Designing a minibinder against an antibiotic biosynthesis monooxygenase

Our target is an antibiotic biosynthesis monooxygenase from an Actinomycetes bacterium, possibly a single domain of it: MSPPMIIIAGTISFDPAKREALETGFAAMQAETLQEAGCGSYEIYNSRTEAGTVLIFEKWESEEALAAHMVSPHMAAFGGVMGAIGITGIDINKYSGATEGPLR

Our starting binder has 89 residues: SYRKISEEEVIRVFEKYFGEPPPEEIWPWFKQIIKSHNSDDPEEREKARSSFLFLSQVLRIVGDLLSEEARRKYERLMRELRRRKFGER

The two are predicted to dock like this:
Amino acid sequence: MSPPMIIIAGTISFDPAKREALETGFAAMQAETLQEAGCGSYEIYNSRTEAGTVLIFEKWESEEALAAHMVSPHMAAFGGVMGAIGITGIDINKYSGATEGPLR
Amino acid sequence: SYRKISEEEVIRVFEKYFGEPPPEEIWPWFKQIIKSHNSDDPEEREKARSSFLFLSQVLRIVGDLLSEEARRKYERLMRELRRRKFGER
């Protein structure tokens, strides 16, 4: 019996000219985050229709793991990247109680 | 124009909503934002605004992991800091 999966998902909007800087900063954040206990997935995806918007998608095995991540030094460093890029919008939500399984 | 904000002012807002100073784990991040916000360089102030928006989302999640009450307190705290022009353009 698996513990419930926690999903963090949402959008970050920014000046499209800053996409390379975002991707570079996110790669550094991702490299640290994937080493954390309880991180299942940690990735961003470009919007096909809005050049300056990414979807962030994260899977966490527990609330304890997510809590440690939220106050990590690399989270604060990524906050600096967000400052340097200049974000124009952000809407990230937590989804709890999900059970992961095949579509069939 | 903008209004400078002190570390003491931010600490007072935390004490108002939580009865204690900012968590040690996030305080260095707030200090960086305060420094950038108080800069004479408008580009540095814009960096503070963007970082503040991101931190607002982080703290909303941190609060939610504790309780609905903690989430609401963080939301109110960040809204009050925004009204004081902290992180606003």
């Amino acid at each position: 019996m698996s513990p419930p999966m926690i999903i963090i998902a949402g959008t970050i909007s920014f000046d499209p000219a800053k996409r390379e800087a975002l991707e570079t900063g996110f790669a550094a954040m991702q490299a640290e985050t994937l080493q954390e206990a309880g991180c299942g997935s940690y990735e961003i995806y470009n919007s096909r229709t809005e050049a300056g918007t990414v979807l962030i998608f994260e899977k966490w095995e527990s609330e304890e793991a997510l809590a440690a991540h939220m106050v990590s030094p690399h989270m604060a460093a990524f906050g600096g990247v967000m400052g340097a890029i200049g974000i124009t919008g952000i809407d990230i939500n937590k989804y709890s109680g999900a059970t992961e399984g095949p579509l069939r | 124009s903008y209004r400078k904000i002190s570390e003491e002012e931010v600490i007072r807002v935390f004490e108002k909503y939580f009865g204690e100073p900012p968590p040690e784990e996030i305080w260095p991040w707030f200090k960086q934002i305060i420094k950038s916000h108080n800069s004479d360089d408008p580009e540095e102030r814009e960096k503070a605004r963007s970082s503040f928006l991101f931190l607002s989302q982080v703290l909303r999640i941190v609060g939610d992991l504790l309780s609905e009450e903690a989430r609401r307190k963080y939301e109110r705290l960040m809204r009050e800091l925004r009204r004081r022009k902290f992180g606003e353009r």

The site has two parts. A helical stretch of the target, from E63 to A84, offers methionines, alanines and glycines. Beside it, a loop through G86 and I87 leads into a strand running from I90 to K94. The binder lays its third helix along both.

All the structures here are computed, so every effect on binding is a prediction, not a measurement. Each candidate is made from the best design so far, the incumbent, and compared with it.

1. We begin with V58->Y, in the middle of the binder's third helix, where valine rests against target M70 and M75. The edit is predicted to be very harmful. No reliable bound arrangement emerges, so we have no new contacts to inspect. Probably the tyrosine ring is too large for the space beside the methionines.

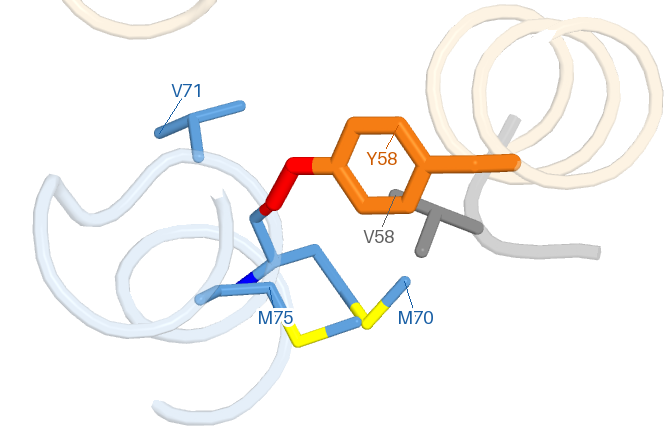
V58->Y near target M70, V71 and M75, with the old side chain gray, the new one orange and target residues blue. Throughout, dashed lines are the polar contacts of just the one model drawn; the description keeps to bonds found in a majority of the models.

2. Next come E25->R and L65->E together. E25, in a binder loop, touches target V71, while L65, on the third helix, meets target E63, L66, A67 and K94. This is a far poorer predicted binder, and its placement is uncertain. Swapping leucine for a negative charge near target E63 may be costly, but either edit could be responsible.

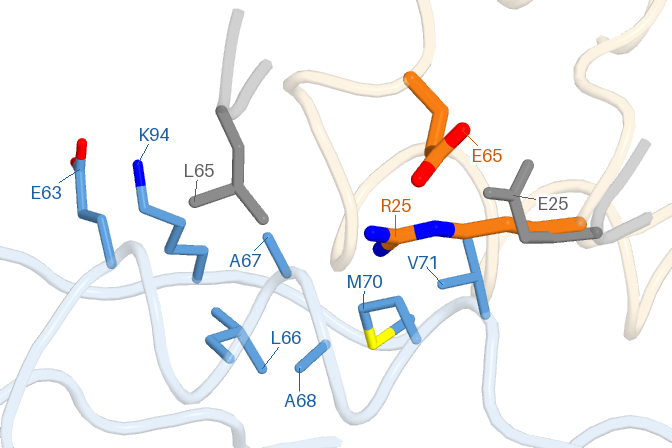
L65->E and E25->R laid onto the earlier design's pose, with target E63, L66, A67, V71 and K94.

3. Now we pair S51->L with L65->T. S51 hydrogen-bonds to the backbone of target G79, and L65 sits in the patch we just saw. The pair is predicted to be harmless but no improvement, so the incumbent stays. The new leucine leans on target G79, and the threonine reaches only target L66 and A67. Both edits may be neutral, or their effects may cancel.

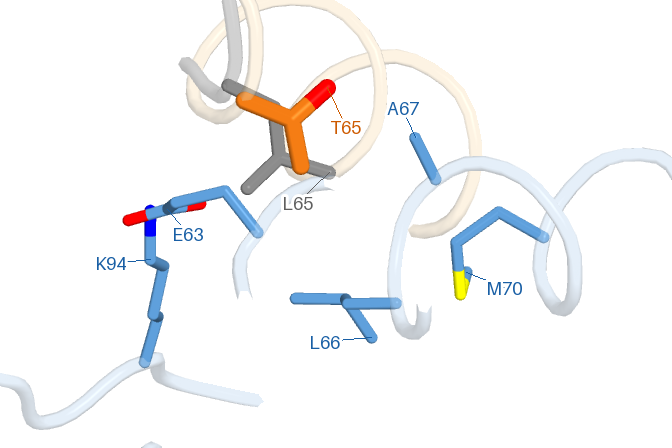
L65->T with target E63, L66, A67, M70 and K94.

4. Consider S50->L. This third-helix serine lies against target G83 and G86 and hydrogen-bonds to the backbone of target I87. The predicted effect is strongly negative, and the binder finds no convincing position. Glycines let a helix approach closely, so there is probably no room for leucine, whose side chain also cannot hydrogen-bond.

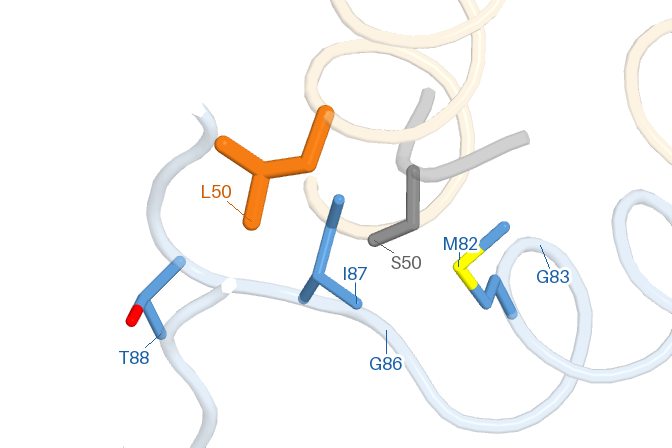
S50->L beside target M82, G83, G86 and I87.

5. What about S50->H, which replaces the same serine, bonded to target I87, with a polar ring? We get a much poorer predicted binder, again without a dependable complex. Histidine can form hydrogen bonds, which suggests that polarity is not enough here and size matters.

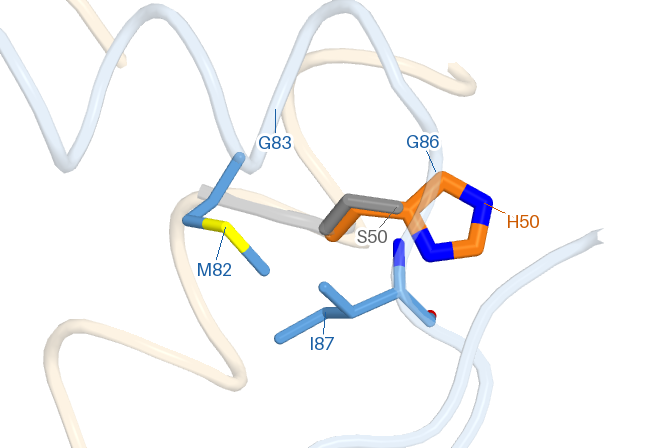
S50->H beside target M82, G83, G86 and I87.

6. One helical turn earlier, we try K47->Q. The lysine lies against target G83 and A84, at the end of a helix. The edit is predicted to be helpful, and this candidate becomes the incumbent. Glutamine touches the same residues, so the contacts do not explain the gain. Perhaps a neutral side chain is easier to shield from water there.

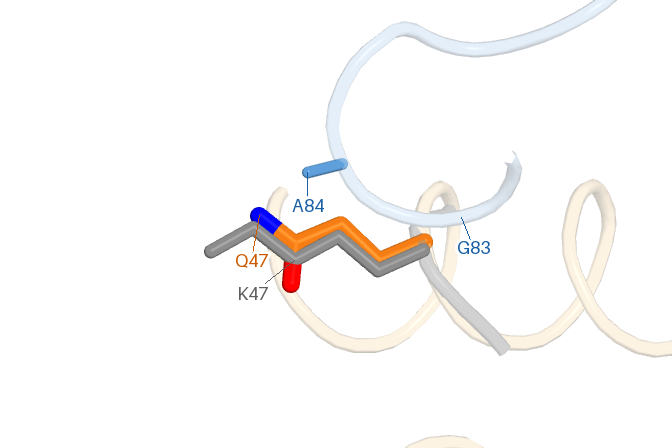
K47->Q next to target G83 and A84.

7. This candidate makes two third-helix edits, L55->Y and V62->Y. L55 has no lasting contact with the target, and V62 touches target M70. The predicted effect is positive, and both edits are carried forward. Y55 covers target A76 and G79 and hydrogen-bonds to the A76 backbone, while Y62 spreads over target A67, M70 and V71. The rings seem to reach surface that shorter side chains miss, though we cannot divide the credit.

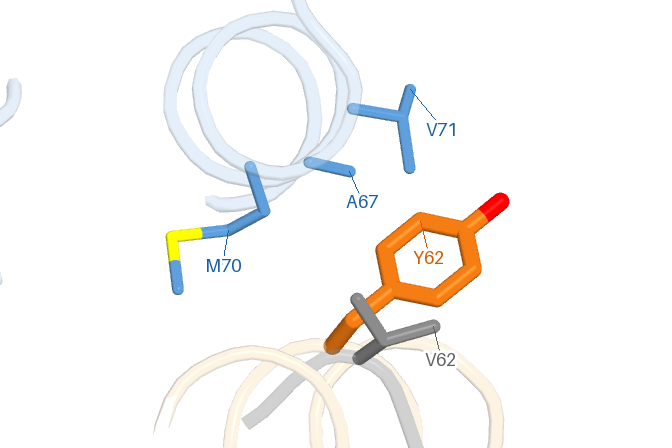
V62->Y with target A67, M70 and V71.

8. With V58->A we return to the valine that meets target M70 and M75. The result is a far poorer predicted binder. Alanine only grazes target M70, and binder F54 loses its contact with target I90. Taken with the tyrosine result, this suggests a hydrophobic space that needs filling but has little room to spare.

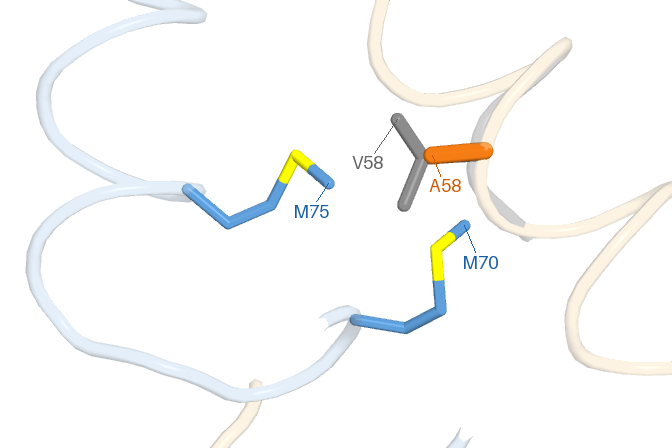
V58->A with target M70 and M75.

9. We move to the strand-facing side of the helix for Q57->L. The glutamine touches target I90 and hydrogen-bonds to the backbone of target I92. The predicted effect is neutral, and the incumbent keeps Q57. Leucine lies against both isoleucines, so added hydrophobic contact may make up for the lost bond.

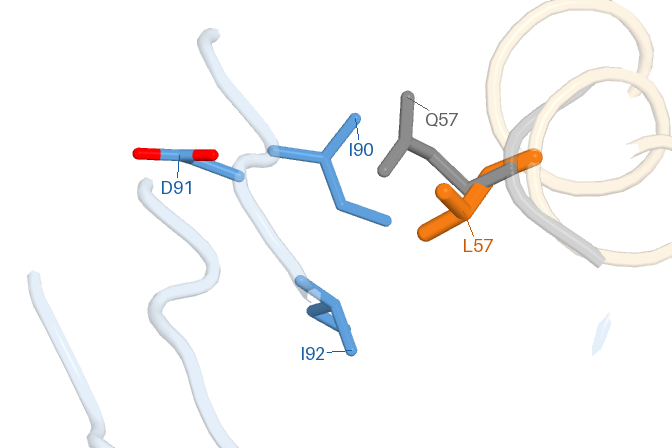
Q57->L along target I90, D91 and I92.

10. A turn further on is R60->L. The arginine hydrogen-bonds to target N93 and the backbone of target I92. This edit is predicted to be very harmful. Leucine makes no sustained contact, and although contacts appear elsewhere, binder R49 loses its bond to target I87. Arginine's long reach and polar tip probably help hold the helix against the strand.

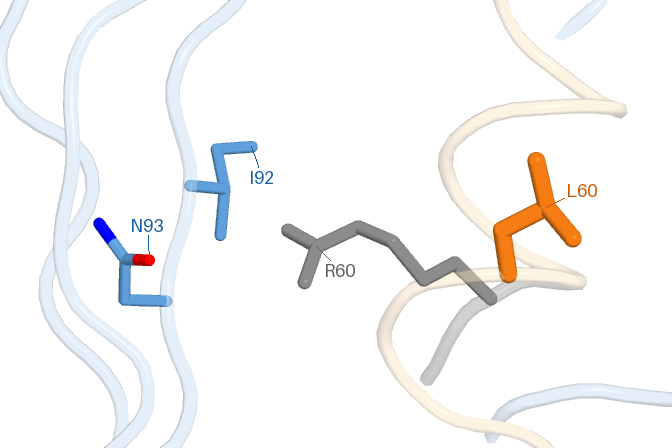
R60->L opposite target I92 and N93.

11. Now take Q57->E, at the glutamine that contacts target I90 and the I92 backbone. The predicted effect is strongly negative. Glutamate keeps those contacts, but binder R60 loses its bond to target N93, and binder R49 its bond to target I87. Since the shape hardly changes, charge is the likely cause, perhaps through repulsion from nearby target D91.

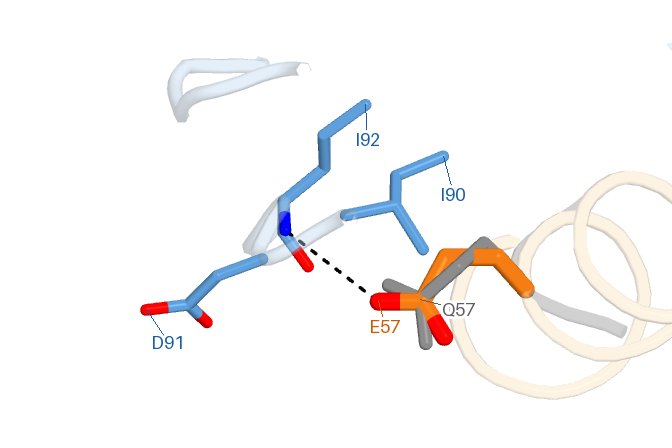
Q57->E along target I90, D91 and I92.

12. Our next edit is S51->M. In the incumbent, this serine hydrogen-bonds to the backbone at target G79 and G83. The candidate is a better predicted binder and takes over as incumbent. Methionine merely brushes target G79, G80 and G83, while Q32, on the binder's second helix, gains a bond to the backbone of target A76. Methionine's own contacts explain little, so the benefit may come from a small shift in how the binder sits.

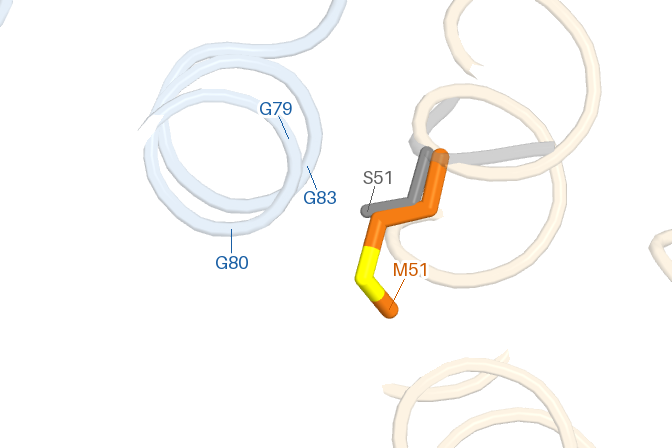
S51->M over target G79, G80 and G83.

13. Here R60->F comes with Y62->M. R60 bonds to target I92 and N93, and Y62 covers target A67, M70 and V71. Together the edits are predicted to be very harmful. Phenylalanine only skims the target strand, and methionine retains just target M70. Losing arginine could be enough, as candidate 10 suggests, but the smaller footprint at binder position 62 may contribute.

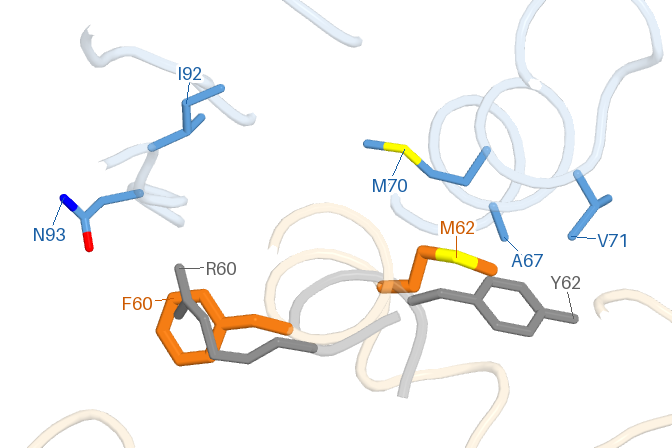
Y62->M and R60->F with target A67, M70, V71, I92 and N93.

14. Y55->V changes the tyrosine that lies on target A76 and G79 and bonds to the A76 backbone. This makes a poorer predicted binder. Valine has no persistent target contact, and binder Q32 also loses its bond to target A76. We now have evidence that Y55 contributes in its own right, probably through its reach and its hydroxyl.

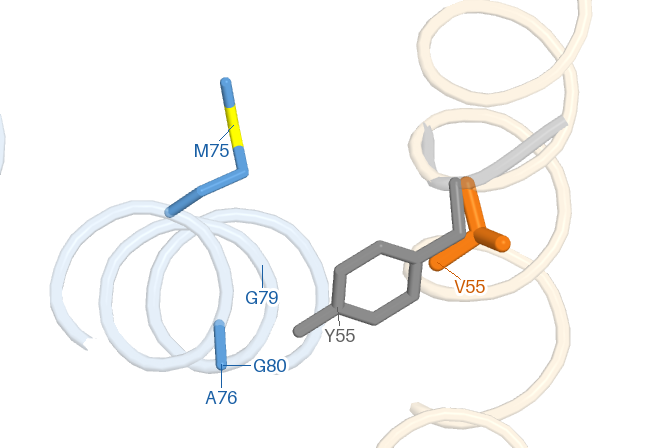
Y55->V near target M75, A76, G79 and G80.

15. We then combine M51->Y with L53->M. M51 lightly touches target G79, G80 and G83, and L53 rests on target I87. The predicted effect is large and negative. Tyrosine presses on those glycines, and methionine extends to target G89 and I90, but binder Q32 and R49 lose their bonds to the target backbone. The added contact may come at the cost of displacing neighbors, though we cannot single out either edit.

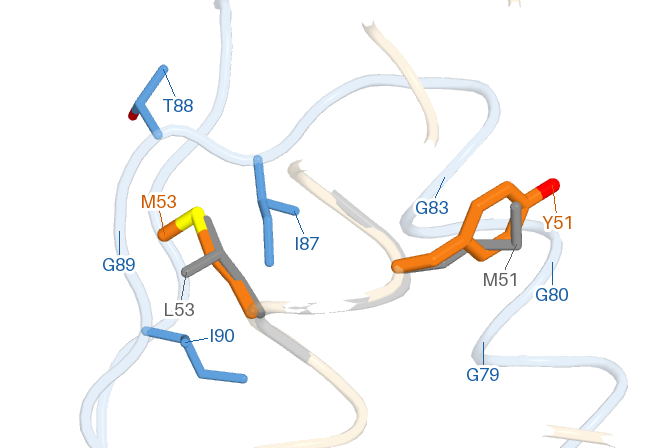
M51->Y and L53->M with target G79, G80, G83, I87, G89 and I90.

16. S50->D revisits the serine that now touches target G86 and bonds to the target I87 backbone. It is predicted to be very harmful. Aspartate contacts target G83 and G86 but lacks that bond, and binder R49 and L53 also let go of target I87. A carboxylate cannot donate a hydrogen bond as serine does, and its charge is probably costly in such close quarters.

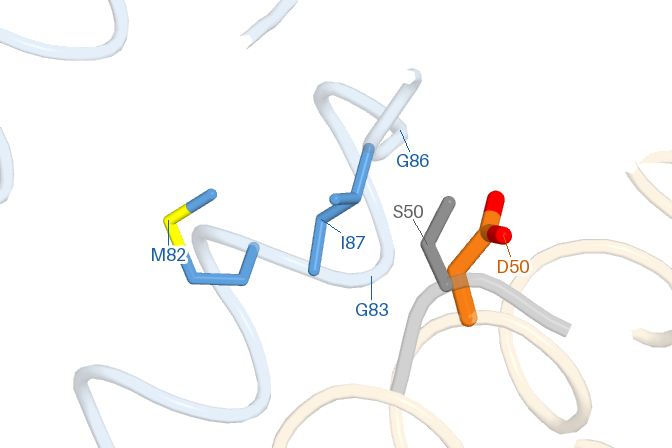
S50->D beside target M82, G83, G86 and I87.

17. Consider M51->I with R60->K. M51 skims the target's glycine patch, and R60 bonds to target I92 and N93. This candidate is a much poorer predicted binder. Isoleucine meets target G83, and lysine keeps the bond to target I92 but not to N93. Positive charge alone may not replace arginine's branched tip, although the isoleucine could also be at fault.

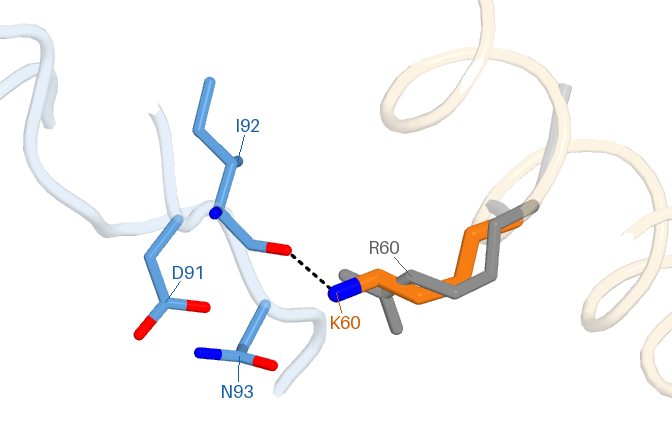
R60->K opposite target D91, I92 and N93.

18. Q57->N shortens the glutamine that touches target I90 and bonds to the target I92 backbone. The edit is predicted to be harmless, with no clear gain, so the incumbent stands. Asparagine keeps the bond and contacts both isoleucines, which suggests that a shorter neutral amide can do the same job.

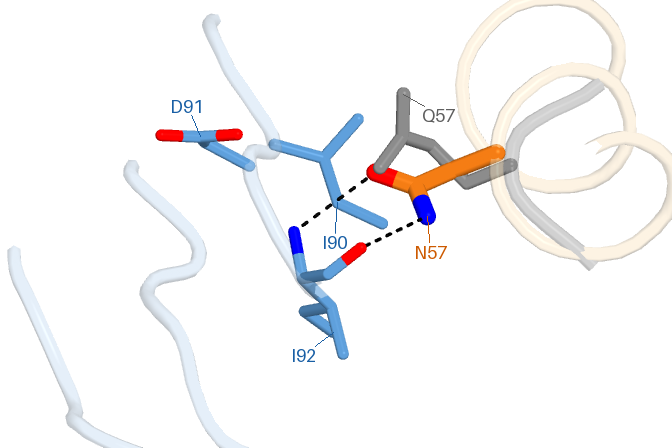
Q57->N along target I90, D91 and I92.

The best design overall is candidate 12, which carries K47->Q, S51->M, L55->Y and V62->Y. It is a far better predicted binder than the start, with a confidently modeled interface.

Here is its sequence: SYRKISEEEVIRVFEKYFGEPPPEEIWPWFKQIIKSHNSDDPEEREQARSMFLFYSQVLRIYGDLLSEEARRKYERLMRELRRRKFGER

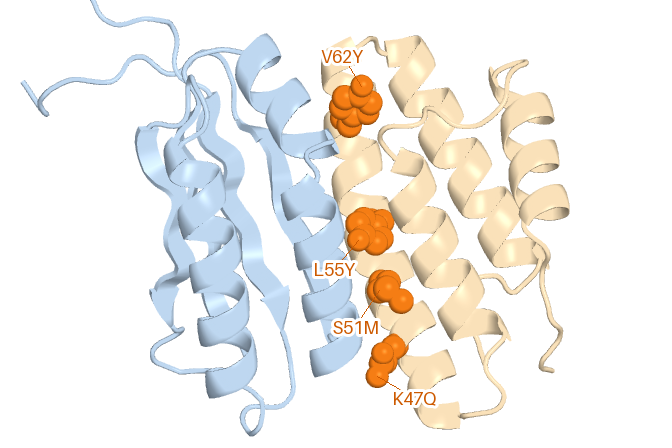
The final complex, with the target pale blue, the binder pale orange and the side chains that differ from the start as orange spheres.

So what does this target want from a binder? The predictions favor a helix with a closely fitted hydrophobic center. Binder V58 suits target M70 and M75 far better than alanine or tyrosine does. Binder F54 and I61 fill out that center in the model, though neither is tested here.

Along the target's loop and strand, the predictions favor hydrogen bonds to the backbone: a small serine at binder position 50 for target I87, and a long arginine at 60 for target I92, which also reaches N93. Binder position 57 accepts glutamine, asparagine or leucine, all uncharged. Over the target's helices, they favor binder Q47, M51, Y55 and Y62, with the case for Y62 resting only on paired edits.

They argue against bulk or negative charge at binder position 50, glutamate at 57, a short side chain at 55 and giving up the arginine at 60. Extra contact does not by itself improve predicted binding, and the favored designs widen the interface while keeping their hydrogen bonds to target I87 and I92.